The target was a sigma-70 family RNA polymerase sigma factor, or possibly one domain of it, from Candidatus Phytoplasma stylosanthis. The binder was a 122-residue nanobody, numbered sequentially rather than by an antibody scheme.

Target sequence: MIKKAFLKKAKTRETEKLLTLFLKDKKNLKLRDKIIKNYEEFVWKMVHSFQYYPKVIEKQDLFQEGILGLPKVLHKYEDIRYSFLNYAIDIIKSNLRELIRKCHIP

Starting nanobody: QVQLVESGGGSVQPGESLRLSCQASGRIPLLALMAWYRQAPGKQRELVARILTRGKRSYGDSAWGRFTISRDNTRNTVYLQMTSLNVEDTAVYYCNGFNFQVLPGGDSGDYWGRGTQVTVSS

A model of the two together, with the target as the first chain:
């Protein structure tokens, strides 16, 4: 348990450093992709928060759309004073809800 | 403004096949959901098929067993393979796509084509 908490804390610090560097050079796609990879577990947590959605949608579909959305959110994120995670969660969840709504309506 | 552009429509005889395709007129991001709708004269527009980025599909009642939706994510293109066509399939077929939105309160990111006519007659 203590090892897992320490590893998460170290990954969070790494990701904050990468975000700071990314805001100085948004053309760096390798840096962007590393940031996205570090947020994969968070995207899964967002996906698991959805309890009800149409049978045509699998959890992997929601995860894929969340991951594909992160580059767009990163591109618009400009102010390191505000948490990227808090900024991204509302945008990603809103888009996942809209996707679910479109697939639910006949 | 970017539009979806359908192609592959035309006139065929009952029992024949057609393949519709749909592509954006300009550069757009990969669409999260793509779909085909159709509208026959005097009828309401109805869903034919939907497809997600991972290829998961669903079909409207009219398409079951005869139509197949597919997509090519590298070309951001969606297809509708129609087989065993009959007169009731005569309609304008519309392509639809949903794009991930970053800005709150903006347009839904809903993209529509102008439609392509499919006519099935003896």
């Amino acid at each position: 348990m203590i090892k897992k908490a320490f590893l998460k804390k170290a990954k969070t610090r790494e990701t904050e450093k990468l975000l700071t560097l990314f805001l100085k050079d948004k053309k760096n796609l390798k840096l962007r992709d590393k940031i996205i990879k570090n947020y994969e577990e968070f995207v899964w947590k967002m996906v698991h928060s959805f309890q009800y959605y149409p049978k045509v949608i699998e959890k992997q579909d929601l995860f894929q759309e969340g991951i594909l959305g992160l580059p767009k959110v990163l591109h618009k994120y400009e102010d390191i004073r505000y948490s990227f995670l808090n900024y991204a969660i509302d945008i990603i969840k809103s888009n996942l809800r809209e996707l679910i709504r479109k697939c639910h309506i006949p | 403004q970017v539009q979806l552009v359908e192609s592959g429509g035309g006139s065929v005889q009952p029992g024949e096949s057609l393949r519709l395709s749909c592509q954006a007129s300009g550069r757009i991001p990969l669409l999260a959901l793509m779909a085909w709708y159709r509208q026959a004269p005097g009828k309401q527009r109805e869903l034919v098929a939907r497809i997600l980025t991972r290829g998961k599909r669903s079909y409207g009642d009219s398409a079951w067993g005869r139509f197949t939706i597919s997509r090519d994510n590298t070309r951001n293109t969606v297809y509708l393979q129609m087989t065993s066509l009959n007169v009731e399939d005569t309609a304008v077929y519309y392509c639809n796509g949903f794009n991930f939105q970053v800005l709150p309160g903006g347009d839904s990111g809903d993209y529509w084509g102008r439609g392509t006519q499919v006519t099935v007659s003896s």

The largely helical target site included acidic Glu58, Asp61 and Glu65, basic Lys72 and Lys102, and nonpolar Val56, Ile57, Ile91, Ile92 and Leu99. All structures and binding outcomes were computed, not measured. Each trial mutated the best nanobody so far, termed the parent.

## Trial 1

Leu52Met/Arg54Asn was strongly disfavored by the calculation, and no reliable pose emerged. In the parent's CDR2, Leu52 lay against target Ile57, Asp61 and Leu99, while Arg54 formed salt bridges with target Glu58 and Asp61. Neutral asparagine cannot replace those bridges, although either mutation could have been responsible.

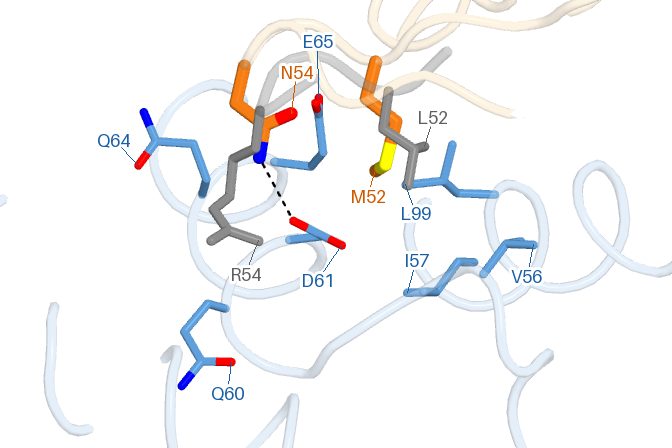
Leu52Met/Arg54Asn near target Ile57, Asp61 and Leu99, with old side chains gray, new ones orange and target residues blue. Only one of the repeated predictions is pictured each time, with dashes for its possible hydrogen bonds; some don't hold up in repeat predictions, and the text doesn't count them.

## Trial 2

With Ser58Asp/Phe100Leu, computed binding went up, and this became the parent. Binder position 58 still touched target Val56. In CDR3, Phe100 had contacted a patch including target Gly69, Val73, Ile91 and Ile92; the smaller leucine instead met target Glu65, Asn95 and Leu99. Binder Leu103 gained contacts with target Lys72 and Ile91, suggesting that the loop had repacked.

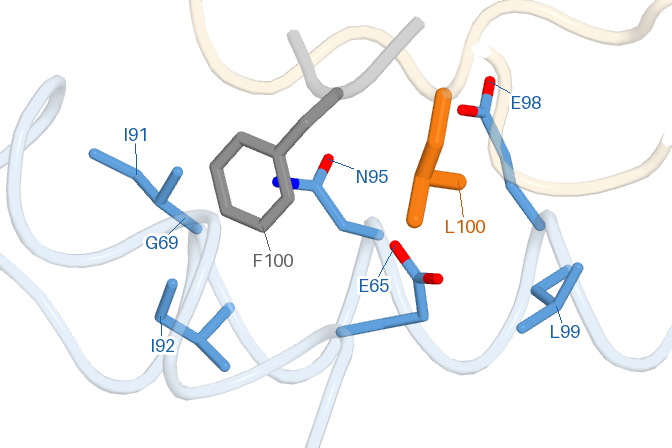
Phe100Leu with target Glu65, Ile91, Asn95 and Leu99.

## Trial 3

Leu52Gln/Arg57Gly/Val102Arg made predicted binding much weaker and left the pose uncertain. Binder Arg57 and Val102 had only grazed the target, whereas Leu52 sat against target Val56, Ile57 and Leu99. A polar amide may have suited that nonpolar surface poorly.

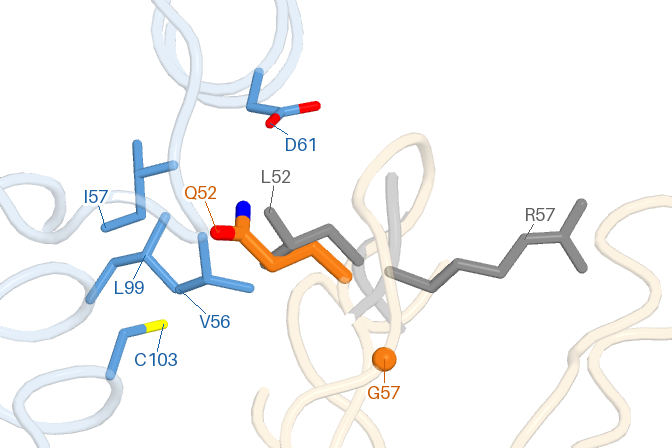
Leu52Gln/Arg57Gly beside target Val56, Ile57 and Leu99.

## Trial 4

The predicted effect of Arg50Trp/Arg54Gln/Phe98Glu was strongly negative, with no dependable pose. Binder Arg50 had hydrogen-bonded to the backbone of target Cys103, and Phe98 had rested on target Glu98 and Lys102. The mutations removed Arg54's charge and put an acid where it would face target Glu98, both plausible penalties.

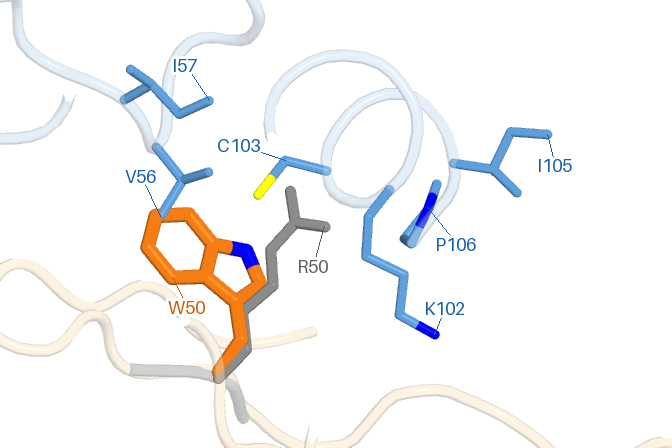
Arg50Trp, laid onto the parent's pose, near target Lys102, Cys103 and Ile105.

## Trial 5

For Pro29Val/Leu100Ile/Asp110Thr, computed binding fell sharply, and the binder could not be placed reliably. Its Pro29 had made no persistent contact. Threonine could not preserve Asp110's salt bridge to target Lys102, and β-branched isoleucine may have fitted less well than leucine against target Asn95 and Leu99.

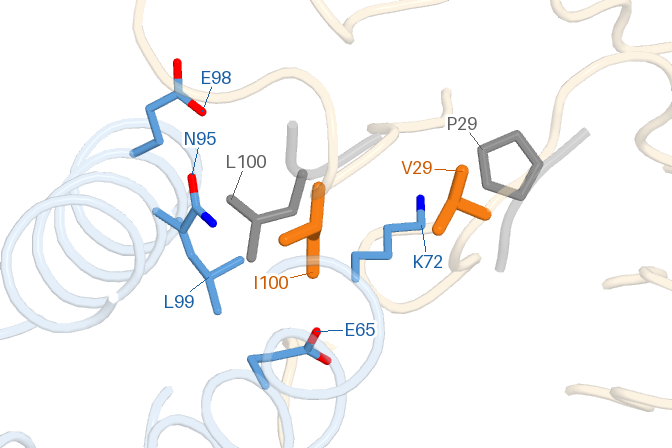
Pro29Val/Leu100Ile, laid onto the parent's pose, with target Glu65, Asn95 and Leu99.

## Trial 6

Thr53Arg/Arg57Thr/Asp58Ser left predicted binding essentially unchanged, and the parent was retained. Arg53 replaced threonine's hydrogen bond to target Glu65 with a salt bridge and reached target Gln64 and Leu68. Binder positions 57 and 58 stayed beside target Val56, but Leu52 lost contact with target Leu99, possibly offsetting any gain.

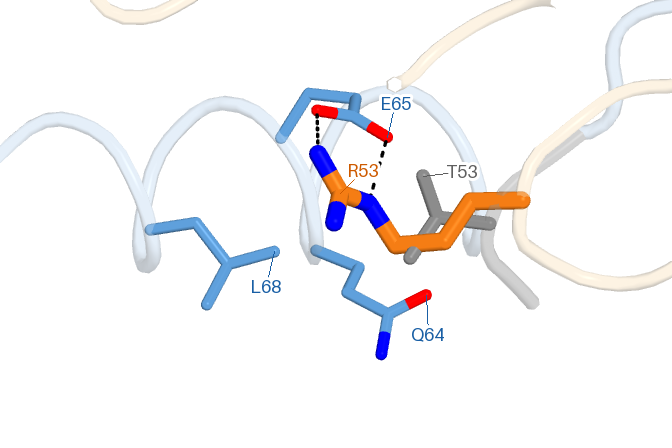
Thr53Arg with target Gln64, Glu65 and Leu68.

## Trial 7

The calculation disfavored Leu30Asp/Leu103Ser. In CDR1, Leu30 had brushed target Leu68, and the aspartate brought a like charge close to target Glu65. Binder Leu103 had covered target Lys72, Val73, Lys76 and Ile91, of which serine only skimmed Lys76. Repulsion and lost packing could both have contributed.

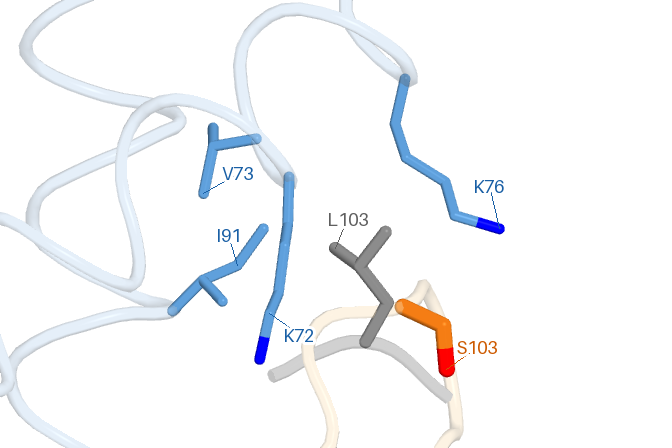
Leu103Ser with target Lys72, Val73, Lys76 and Ile91.

## Trial 8

Met34Val/Phe98Leu/Ser108Thr had a positive predicted effect and was carried forward. Leu98 kept the ring's contacts with target Glu98 and Lys102 and added target Leu99, which binder Leu33 also regained. Better nonpolar packing was a plausible cause, although binder positions 34 and 108, with no lasting target contact before or after, could have acted indirectly.

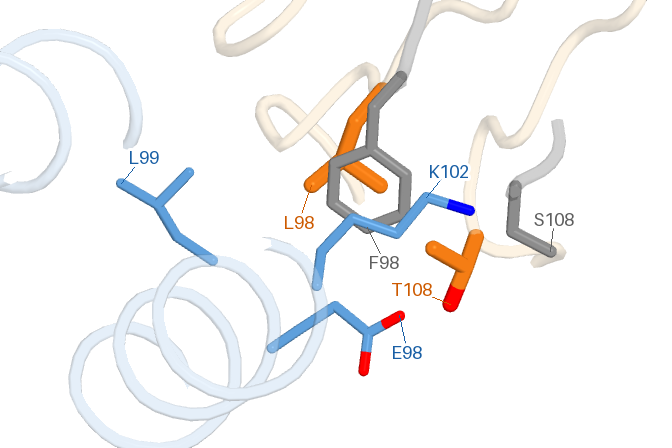
Phe98Leu/Ser108Thr with target Glu98, Leu99 and Lys102.

## Trial 9

Computed binding held level with Arg50Asn/Lys56Gln/Thr108Ser, so the parent stood. Asn50 lost arginine's hydrogen bond to the target Cys103 backbone. Gln56 exchanged lysine's salt bridge to target Glu58 for a hydrogen bond and still touched target Val56. Binder position 108 remained outside the interface, while Leu47 and Asp58 gained contact with target Ile105, perhaps compensating.

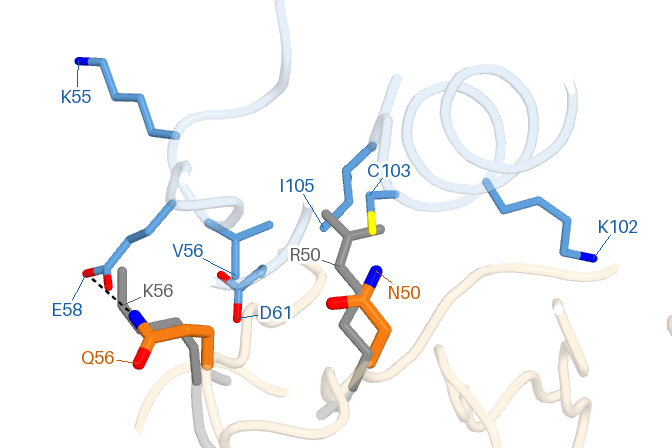
Arg50Asn/Lys56Gln near target Val56, Glu58 and Cys103.

## Trial 10

Leu52Val/Thr53Ile/Leu100Tyr was heavily disfavored by the calculation and yielded no trustworthy pose. Valine shortened the side chain facing target Ile57 and Leu99, and isoleucine lacked the hydroxyl for bonding to target Glu65. Tyrosine added bulk near target Asn95, but phenylalanine had been accommodated at that binder position, so an aromatic ring alone was an unlikely explanation.

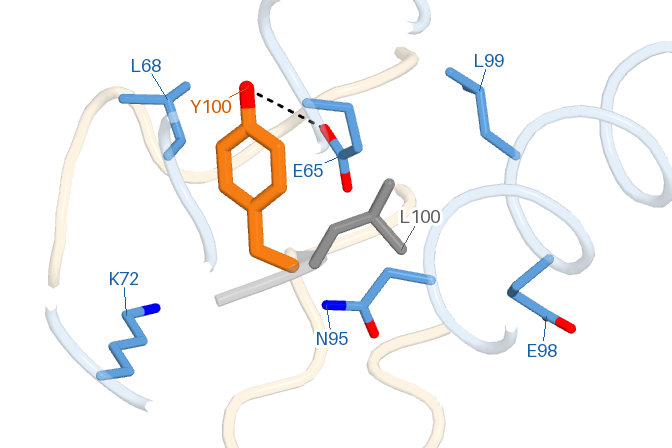
Leu100Tyr with target Glu65, Asn95 and Leu99.

## Trial 11

Predicted binding was stronger with Thr53Arg/Gln101Phe/Pro104Gly, which became the parent. Gln101 had touched target Leu68; the phenylalanine occupied the patch of target Gly69, Val73, Ile91, Ile92 and Asn95 once held by binder Phe100. Arg53 again formed a salt bridge with target Glu65, while Gly104 gave up proline's contact with target Ile91. Since Thr53Arg had brought no net gain in trial 6, refilling this largely nonpolar patch was a likely, though not isolated, cause.

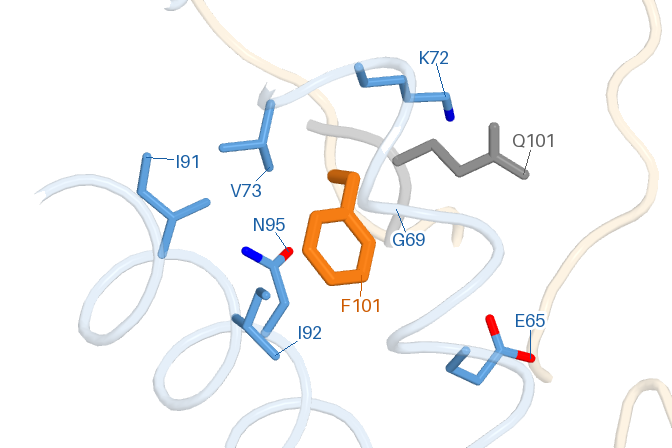
Gln101Phe with target Gly69, Val73, Ile91, Ile92 and Asn95.

## Trial 12

Under Arg50Met/Leu52Ala/Arg57Ser, computed binding dropped steeply. Met50 touched target Val56 and Cys103 but lost the backbone hydrogen bonds to target Cys103 and Ile105. Ala52 made only glancing contacts and no longer reached target Leu99, while position 57 stayed peripheral. Both arginines had been replaced before without a net penalty, pointing toward the loss of Leu52.

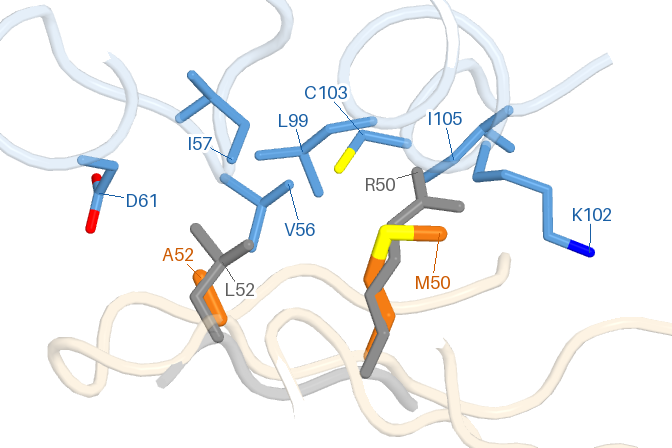
Arg50Met/Leu52Ala near target Val56, Ile57, Leu99 and Cys103.

## Trial 13

Arg54Ser/Lys56Tyr/Asp58Trp had a large negative predicted effect, and no convincing pose was found. Binder Arg54 and Lys56 had both formed salt bridges with target Glu58, so removing them together probably left the acidic patch unmatched. Tryptophan may also have crowded target Val56.

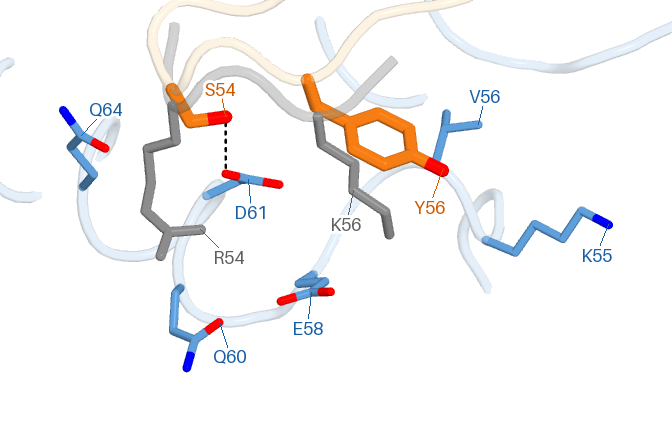
Arg54Ser/Lys56Tyr near target Val56, Glu58 and Asp61.

## Trial 14

Predicted binding was far weaker for Ala32Leu/Lys56Gly, whose pose was unresolved. Binder Ala32 had lain just within reach of target Glu65, possibly leaving little room for leucine. Glycine, unlike the glutamine tolerated earlier, offered no side chain to target Val56 or Glu58.

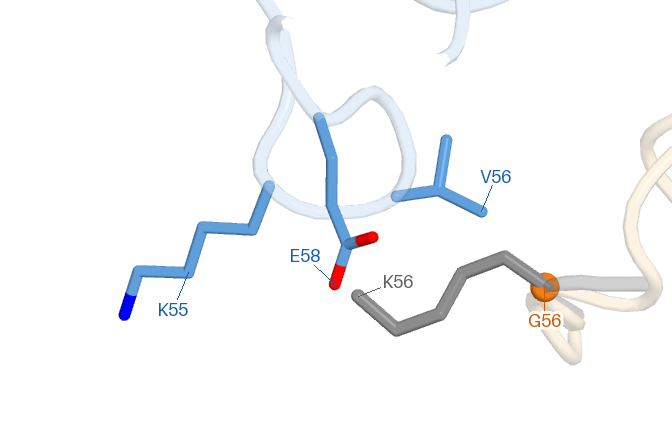
Lys56Gly, laid onto the parent's pose, beside target Lys55, Val56 and Glu58.

## Trial 15

The calculation strongly disfavored Arg50Asn/Arg53Glu. Asn50 again lost arginine's hydrogen bonding to the target backbone. Glu53 hydrogen-bonded to target Gln64 but forfeited the salt bridge to target Glu65 and contact with target Leu68. Because Arg50Asn had been tolerated in trial 9, charge reversal beside an acidic surface was the likelier cause.

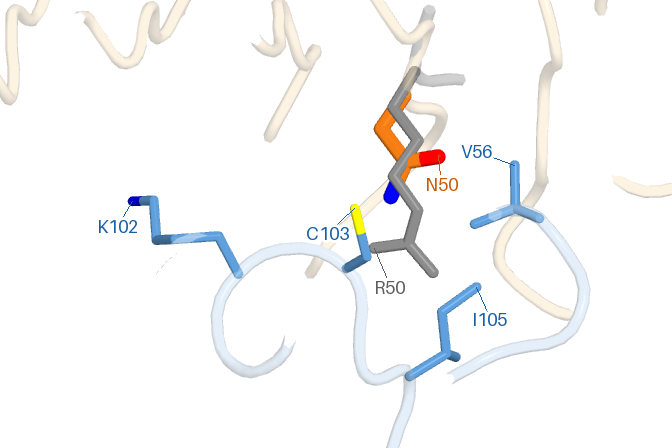
Arg50Asn with target Val56, Lys102, Cys103 and Ile105.

## Trial 16

Ala32Asn/Arg54Tyr/Asp58Gly sent computed binding far down. Asn32 gained a hydrogen bond to target Glu65, but Tyr54 touched only target Gln64, losing arginine's salt bridges. Gly58 left target Val56, and binder Leu52 lost its nonpolar contacts, suggesting that CDR2 had shifted without its charged anchor.

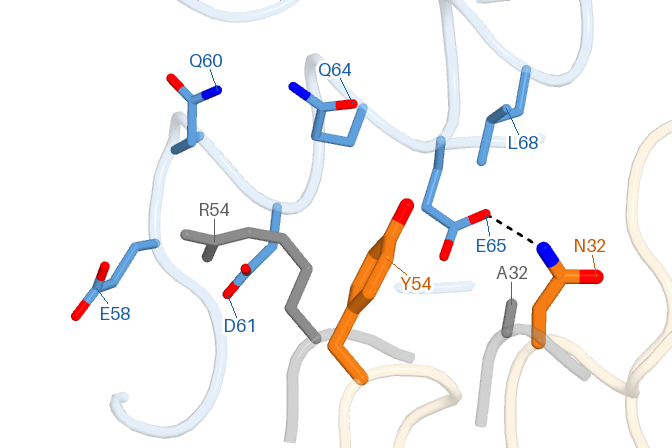
Ala32Asn/Arg54Tyr near target Glu58, Asp61, Gln64 and Glu65.

## Final design and interface preferences

The best design, from trial 11, carried Met34Val/Thr53Arg/Ser58Asp/Phe98Leu/Phe100Leu/Gln101Phe/Pro104Gly/Ser108Thr. Its interface was modelled confidently, and its predicted binding was much stronger than at the start.

Final nanobody: QVQLVESGGGSVQPGESLRLSCQASGRIPLLALVAWYRQAPGKQRELVARILRRGKRDYGDSAWGRFTISRDNTRNTVYLQMTSLNVEDTAVYYCNGLNLFVLGGGDTGDYWGRGTQVTVSS

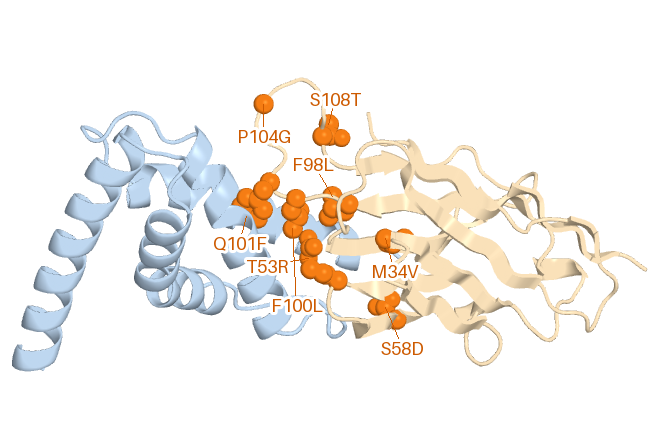
The final complex, with the target pale blue, the binder pale orange and side chains differing from the start as orange spheres.

The predictions favored a basic CDR2 facing target Glu58, Asp61 and Glu65, with arginine at binder position 54, arginine or threonine at 53, and lysine or glutamine at 56. They also favored nonpolar packing: binder Leu52 against target Val56, Ile57 and Leu99, leucines at 98, 100 and 103 along the helical surface, and Phe101 against target Val73, Ile91 and Ile92. Binder Asp110 paired with target Lys102, while Arg50 and Arg57 appeared more replaceable.

Every variant that replaced binder Leu52 or Arg54 was strongly disfavored, as were those with glutamate at 53 or glycine at 56. An acid near target Glu65 or a small polar residue at binder position 103 also accompanied weaker predicted binding. Because mutations were always combined, these positional preferences remained inferences.